Minibinder variants against chemotaxis protein CheYIII

Target, CheYIII: MSQGSFERIRVLIVEDNAHMSSILRTILQGFGVRSVIETRDAADAFELMRNANPDLALVDYMLGDVDGLEFTRLIRTASDSPNKYLPIVMVSGHTDRSKVLEAINAGVNEYLAKPVRPVDLYNRLVTLIEKPRRFVKTPGYFGPDRRRRQDPRYSGPMRRISDKDGEKS

Starting binder: DASNLSPRDFQRIYVALEARVLLKSGGTDPGGEEIDDKLFEAYQEYLENGDPEELLRKFKEIMEEFYQ

Computed backbone of the complex, before any changes:
């Protein structure tokens, strides 16, 4: 089972901390990824999506003036989004369940806890490549199917955020 | 060569080495897992003890073992 096929994927890193961005790039380059594009803010990330057409993005939860959840929501819902289907791995120092659920409901594909270990990033990339989730459109949501129970980071049952009776936005 | 490397440089070296082992082993090779464990343990010892020359020496030995 040879797994050296990361060479052709194009990865966008959206991370305002230069050292963390360097760590992510170093890991990806160690996996053989040839195209790693880095940016510090969400507006530049949108332009890079148009011009470089990345295959996936690593997005930090904390981006200074715009958090990664809002960036994800813009990718999924904005009429001028360059790619509503972009696979997104959220990178975050938050590991509590509510933060993970917020990311899922914003439309991220995978969640990666800091400190980032190469094995964890490797496994997330394999998941995106070998087990791609189809996208679903429901009122108030567009993104990957949220009923995923096999995510190693999320082991709880699948459920919607709005499980209160009858309320919706 | 260790004399001019910062702790952040060693973090980058560590993640680069482990990523290469994962790529070559495919993430499932028992020999690769042993090498990953050795790299991780060496890096953790460095974080606790702060000996950059010892860490670099251990990385070299571990990677020579991996490529034999």
């Amino acid at each position: 089972m040879s797994q050296g096929s990361f060479e052709r994927i194009r990865v966008l890193i959206v991370e305002d901390n230069a050292h963390m961005s360097s760590i992510l790039r170093t890991i990806l380059q160690g996996f053989g990824v040839r195209s790693v594009i880095e940016t510090r803010d969400a507006a530049d990330a949108f332009e890079l999506m148009r011009n470089a057409n990345p295959d996936l993005a690593l997005v930090d939860y904390m981006l200074g003036d715009v958090d990664g959840l809002e960036f994800t929501r813009l990718i999924r819902t904005a009429s001028d989004s360059p790619n509503k289907y972009l696979p997104i791995v959220m990178v975050s120092g938050h590991t509590d369940r509510s933060k993970v659920l917020e990311a899922i409901n914003a439309g991220v594909n995978e969640y990666l806890a800091k400190p980032v270990r190469p094995v964890d990033l490797y496994n997330r990339l394999v998941t995106l490549i070998e087990k791609p989730r189809r996208f679903v459109k429901t009122p108030g949501y567009f993104g990957p199917d949220r009923r995923r129970r096999q995510d190693p980071r999320y082991s709880g049952p699948m459920r919607r955020i709005s499980d209160k009776d009858g309320e919706k936005s | 060569d260790a004399s001019n490397l910062s702790p952040r440089d060693f973090q980058r070296i560590y993640v680069a080495l482990e990523a290469r082992v994962l790529l070559k082993s495919g993430g499932t090779d028992p020999g690769g897992e042993e090498i990953d464990d050795k790299l991780f343990e060496a890096y953790q010892e460095y974080l606790e003890n702060g000996d950059p020359e010892e860490l670099l020496r251990k990385f070299k030995e571990i990677m020579e073992e991996f490529y034999q």

The site comprised a helical stretch of the target carrying H19, S22, I23, T26, I27, G30 and F31, a second carrying P118, V119 and Y122, and nearby loops. The binder's first helix lay across this largely nonpolar surface. Nothing was assayed, and all structures and effects on binding are a model's predictions. Each mutant was made from the working design, the best binder up to that point, and compared with it.

The first mutant carried G26Y, in the binder loop after the first helix, where the glycine backbone hydrogen-bonded to target Y122. It came out behind in the prediction, with no reliable placement on the target. Glycine allows backbone angles that other residues resist, and the loop may have needed them to reach Y122.

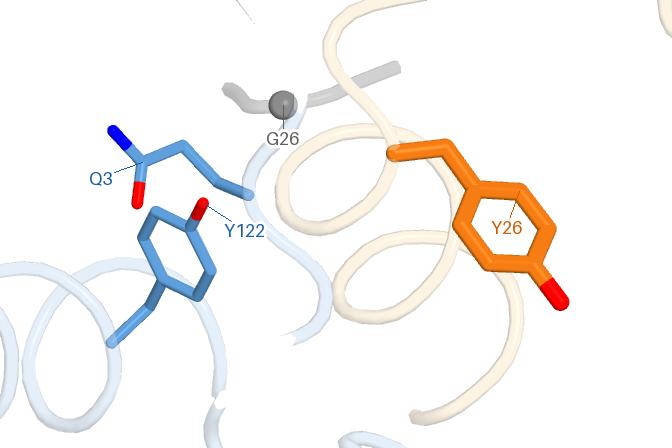
G26Y laid onto the earlier pose near target Q3 and Y122, with the old residue gray, the new one orange and target residues blue. Throughout, dashed lines are the polar contacts of just the one model drawn; the description keeps to bonds found in a majority of the models.

A19E put a carboxylate where the binder's alanine had rested against target G30 and F31. The calculation disfavored it and settled on no clear complex. A long, charged side chain probably found neither room nor a partner in this close nonpolar contact.

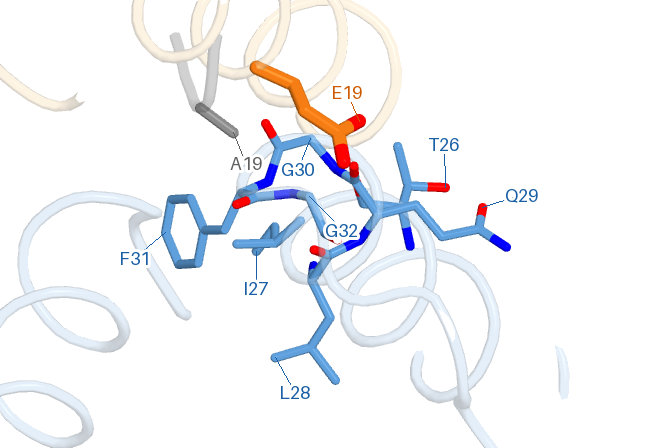
A19E overlaid on the earlier pose beside target I27, G30 and F31.

Binder Q11, which hydrogen-bonded to target H19 and leaned on I23, was changed by Q11L. The result was a predicted loss, and the binding mode was uncertain. Leucine could suit I23 but cannot hydrogen-bond through its side chain, which suggests that the polar contact mattered.

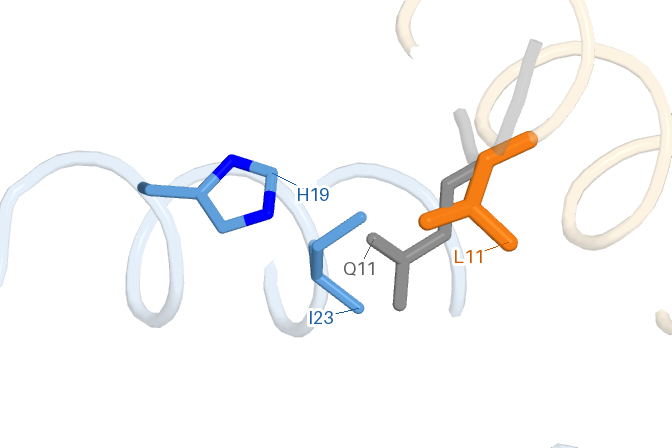
Q11L with target H19 and I23.

R8A, V15A and G27Y were made together. Binder R8 had lain against target H19, V15 had nestled among target I23, T26, I27 and P118, and loop residue G27 had grazed target Y122. The combination was predicted to diminish binding and gave no dependable structure. Shrinking V15 may have left a hollow in the interface, although its effect was not isolated.

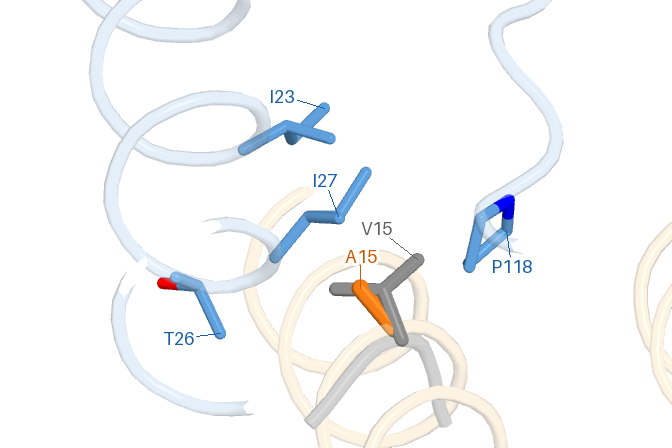
V15A among target I23, T26, I27 and P118.

L22P replaced a leucine late in the first helix that touched target F31, P118, V119 and Y122. The mutant was disfavored by the calculation and could not be placed with confidence. Proline likely distorted the helix while also giving up nonpolar contact.

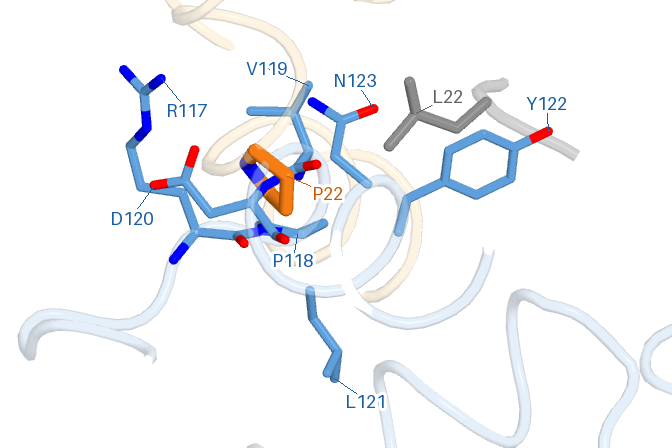
L22P on the earlier pose near target P118, V119 and Y122.

A19Y exchanged the binder's methyl group facing target G30 and F31 for an aromatic ring. It came out behind in the prediction, its contacts unresolved. Since glutamate had also lost here, size was the likely shared problem.

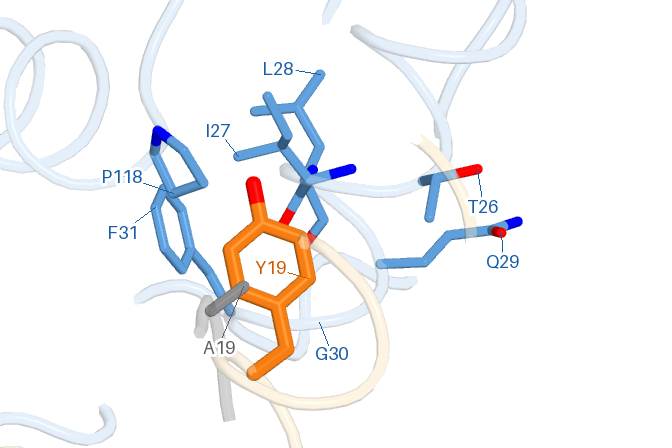
A19Y set on the earlier pose near target I27, G30, F31 and P118.

L22F kept a hydrophobic side chain where leucine had met target F31, P118, V119 and Y122. This was predicted to diminish binding, and no convincing arrangement emerged. The patch appeared to select for shape, with a branched side chain fitting where a flat ring did not.

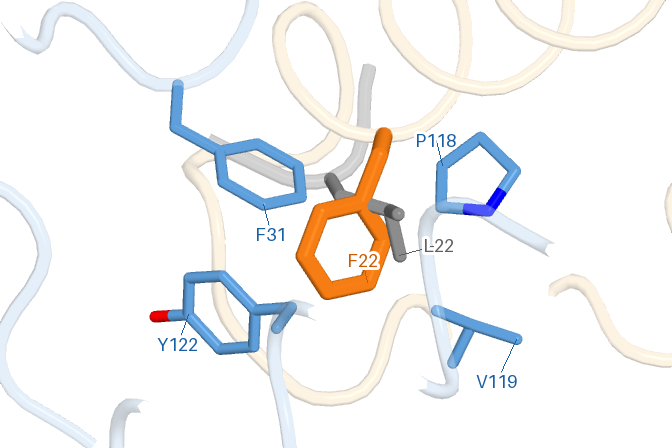
L22F with target F31, P118, V119 and Y122.

E18D shortened a first-helix glutamate that rested on target P118. A predicted loss followed, without a trustworthy pose. The charge was unchanged, so reduced reach or aspartate's weaker preference for helices was the probable cause.

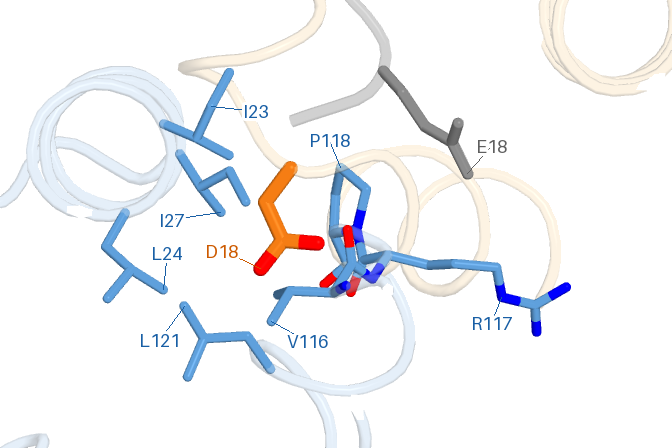
E18D superposed on the earlier pose near target V116, R117 and P118.

L23M altered the binder leucine lying against target Q3 and F31. The calculation disfavored the mutant and left its position undetermined. Flexible methionine may have made a less settled contact with F31.

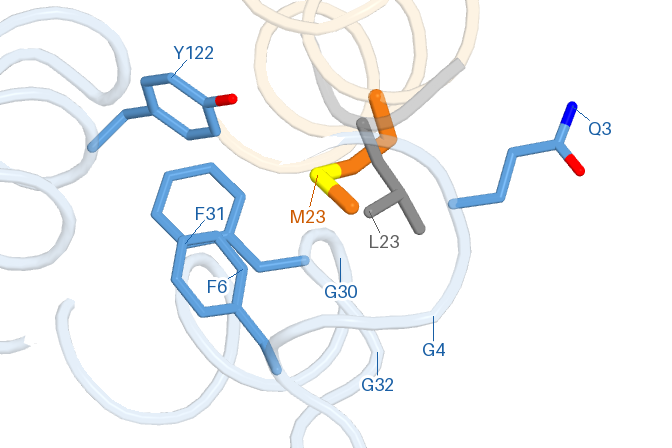
L23M near target Q3, G30 and F31.

Another mutant combined V15F, E18D and L23M. The valine had touched target I23, T26, I27 and P118, the glutamate P118, and the leucine Q3 and F31. The set came out behind in the prediction, with no well-defined complex. E18D and L23M had each lost alone, so crowding by the new phenylalanine was plausible but unproven.

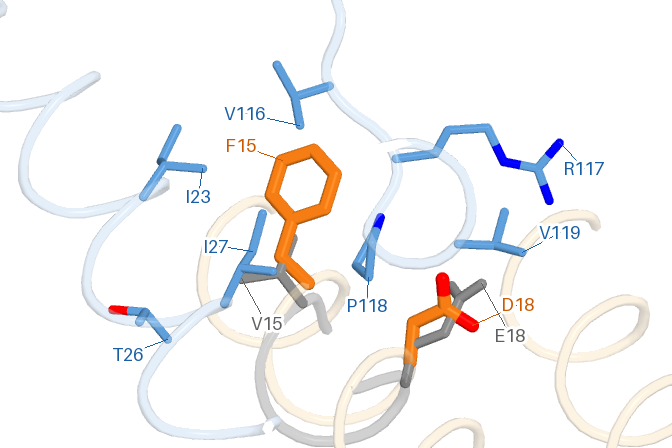
V15F and E18D with target I23, T26, I27 and P118.

Q11V, L22S and L23W changed the glutamine bonded to target H19, the leucine between target F31 and Y122, and the leucine beside target Q3. Together they were predicted to diminish binding, and their contacts could not be assigned. Losing the glutamine's hydrogen bond or the nonpolar bulk of binder L22 could explain this, whatever the tryptophan did.

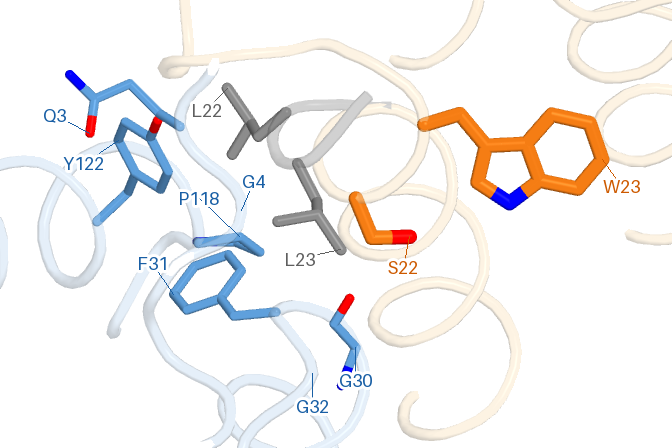
L22S and L23W laid onto the earlier pose near target Q3, F31, P118 and Y122.

R20K, L22T and L23F came next. Binder R20 had no consistent target contact, while both leucines touched target F31. This was a predicted loss, with no secure docking position. Small, polar threonine probably covered the patch poorly, in line with the other replacements of L22, but the mutations were not separated. The starting sequence remained the working design.

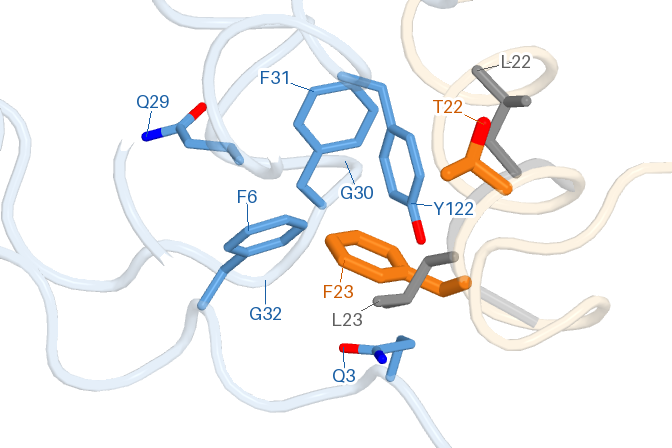
L22T and L23F overlaid on the earlier pose near target Q3, F31 and Y122.

R8E reversed the charge near the start of the first helix, where arginine had lain against target H19. The mutant came out far ahead in the prediction and became the working design. E8 touched the same histidine, so the contacts alone did not explain the gain. A negative charge may have suited H19 better, or steadied the helix by complementing its dipole and binder R12 one turn away.

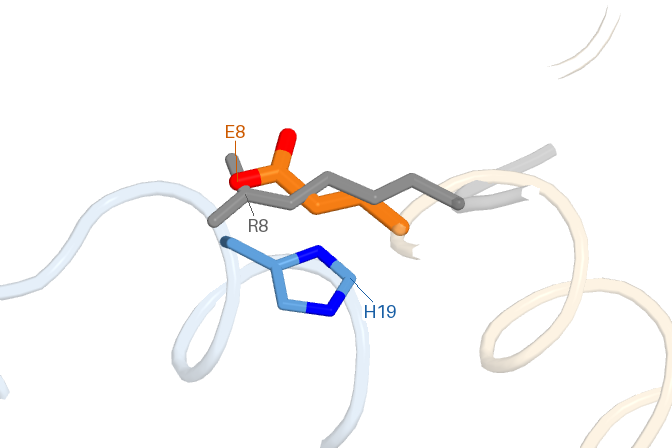
R8E beside target H19.

D36W changed a second-helix aspartate that, in the working design, made a salt bridge and a backbone hydrogen bond with target R117. It was strongly disfavored by the calculation, and the complex lost its defined pose. The bulky indole may have been hard to accommodate near R117, though this mutant could not distinguish added bulk from lost charge.

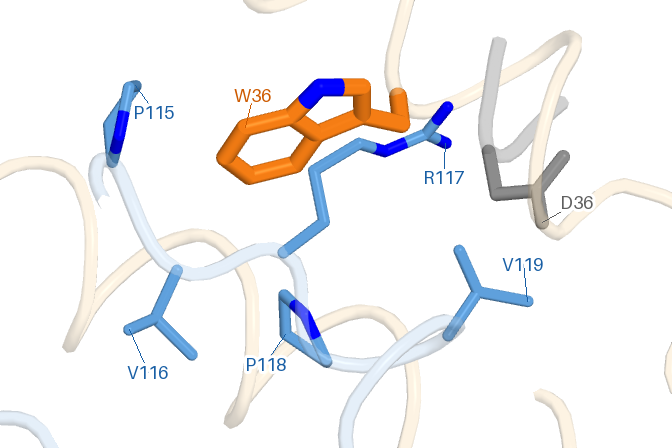
D36W on the earlier pose near target V116, R117 and P118.

R12K, L23Y and F40Y were introduced together. In the working design, R12 hydrogen-bonded to target H19 and touched I23, binder L23 only brushed target Q3, G30 and F31, and F40 in the second helix lay against target R117. The result was a large predicted gain, and all three were carried forward. K12 hydrogen-bonded to target S22 and still touched I23. Y23 rested on target F31 and hydrogen-bonded to E7, while Y40 stayed against R117. A ring with a polar tip plausibly suited binder position 23, at the edge of the nonpolar patch, but no single mutation could be credited.

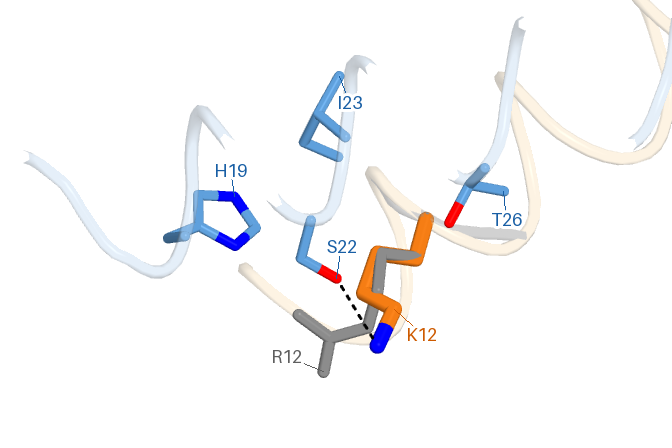
R12K, with the old binder laid onto the new pose, near target H19, S22, I23 and T26.

D36I replaced the aspartate, which by then made a backbone hydrogen bond with target R117 and a salt bridge with target R159. It was predicted to boost binding and joined the working design. I36 only skimmed R117, and binder D37 lost its salt bridge to that arginine, so the contacts did not account for the gain. Isoleucine may have supported the second helix better. Charge was evidently dispensable here, making bulk the likelier trouble with tryptophan, although that was tried in a different background.

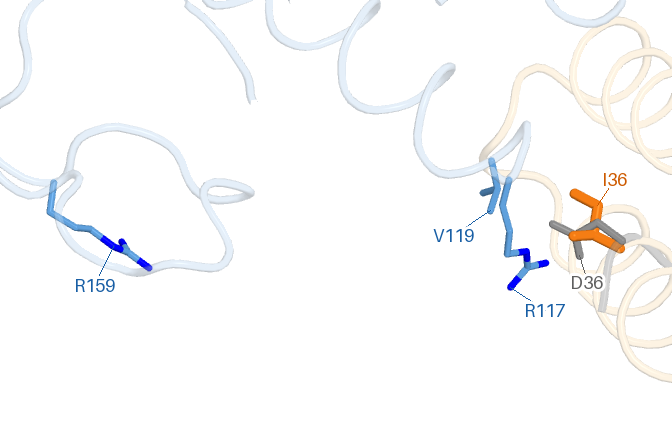
D36I with target R117, V119 and R159.

Y40Q removed the binder ring lying against target R117. The mutant came out far behind in the prediction. Q40 made only glancing contact with target R117 and V119. Binder Y14 also lost its hydrogen bond to R117 and its contact with target P118, and binder E18 lost its salt bridge to R117. The ring had probably held the arginine in place for these partners.

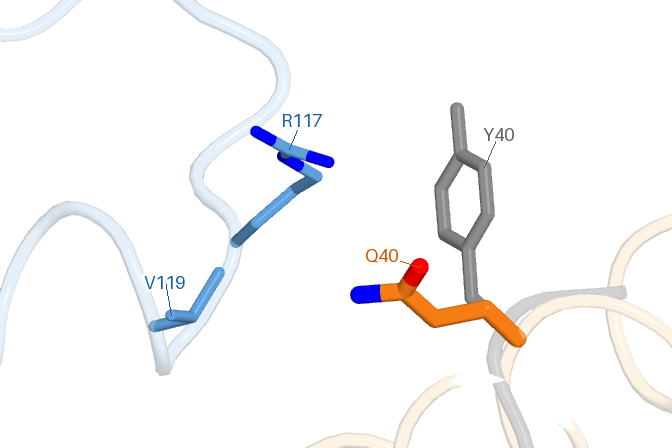
Y40Q with target R117 and V119.

E18Y replaced the glutamate that paired with target R117, touched P118 and hydrogen-bonded to the V119 backbone. The predicted loss was large. Y18 lay against target P118 and V119 but made neither polar contact. Binder Y14 lost its hold on R117 and P118, and binder Y40 no longer rested on R117. Together with E18D, this suggested that the position needed both a carboxylate and glutamate's reach.

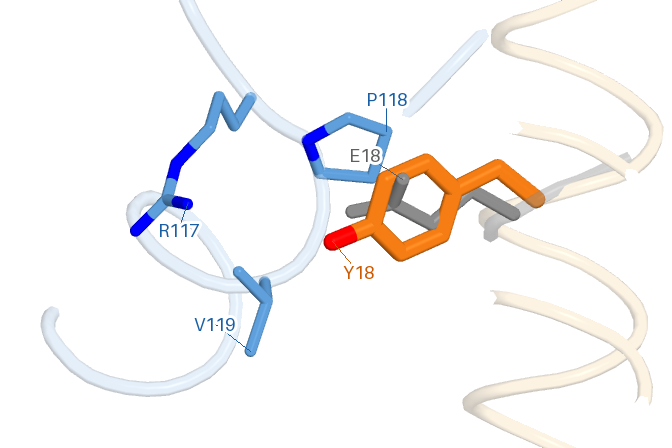
E18Y with target R117, P118 and V119.

The best design of the series carried R8E, R12K, L23Y, D36I and F40Y. It came out far ahead of the start in the prediction, with a confidently modelled interface.

Final binder: DASNLSPEDFQKIYVALEARVLYKSGGTDPGGEEIIDKLYEAYQEYLENGDPEELLRKFKEIMEEFYQ

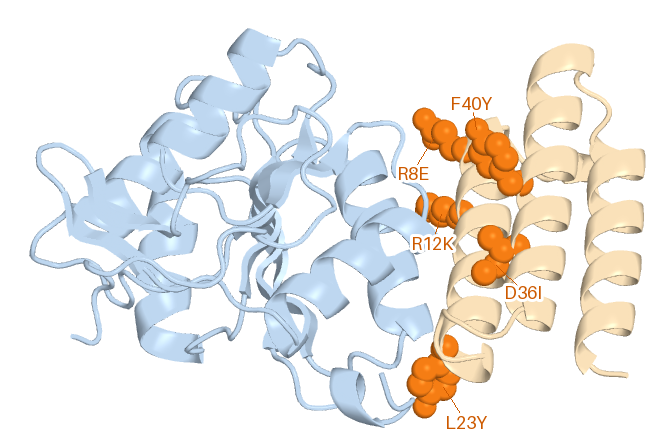
The whole final complex, with the target pale blue, the binder pale orange and the side chains that differ from the start as orange spheres.

Against this target, the predictions favored a helix with a closely fitted nonpolar center. Binder V15 sat among target I23, T26, I27 and P118, a small A19 faced target G30 and F31, and L22 met target F31, P118, V119 and Y122. Polar side chains were preferred at one end, with binder E8 and Q11 at target H19. At the other, binder G26 offered its backbone to target Y122. Binder K12 and Y23, hydrogen-bonded to target S22 and E7 respectively, were favored as a set with Y40. Target R117 was best served by binder E18, Y14 and an aromatic ring at position 40, while isoleucine was preferred to aspartate at position 36.

On the binder, the predictions argued against arginine at 8, leucine at 11, a shorter or aromatic residue at 18, large side chains at 19, proline or phenylalanine at 22, methionine at 23, tyrosine at 26, tryptophan at 36 and loss of the ring at 40.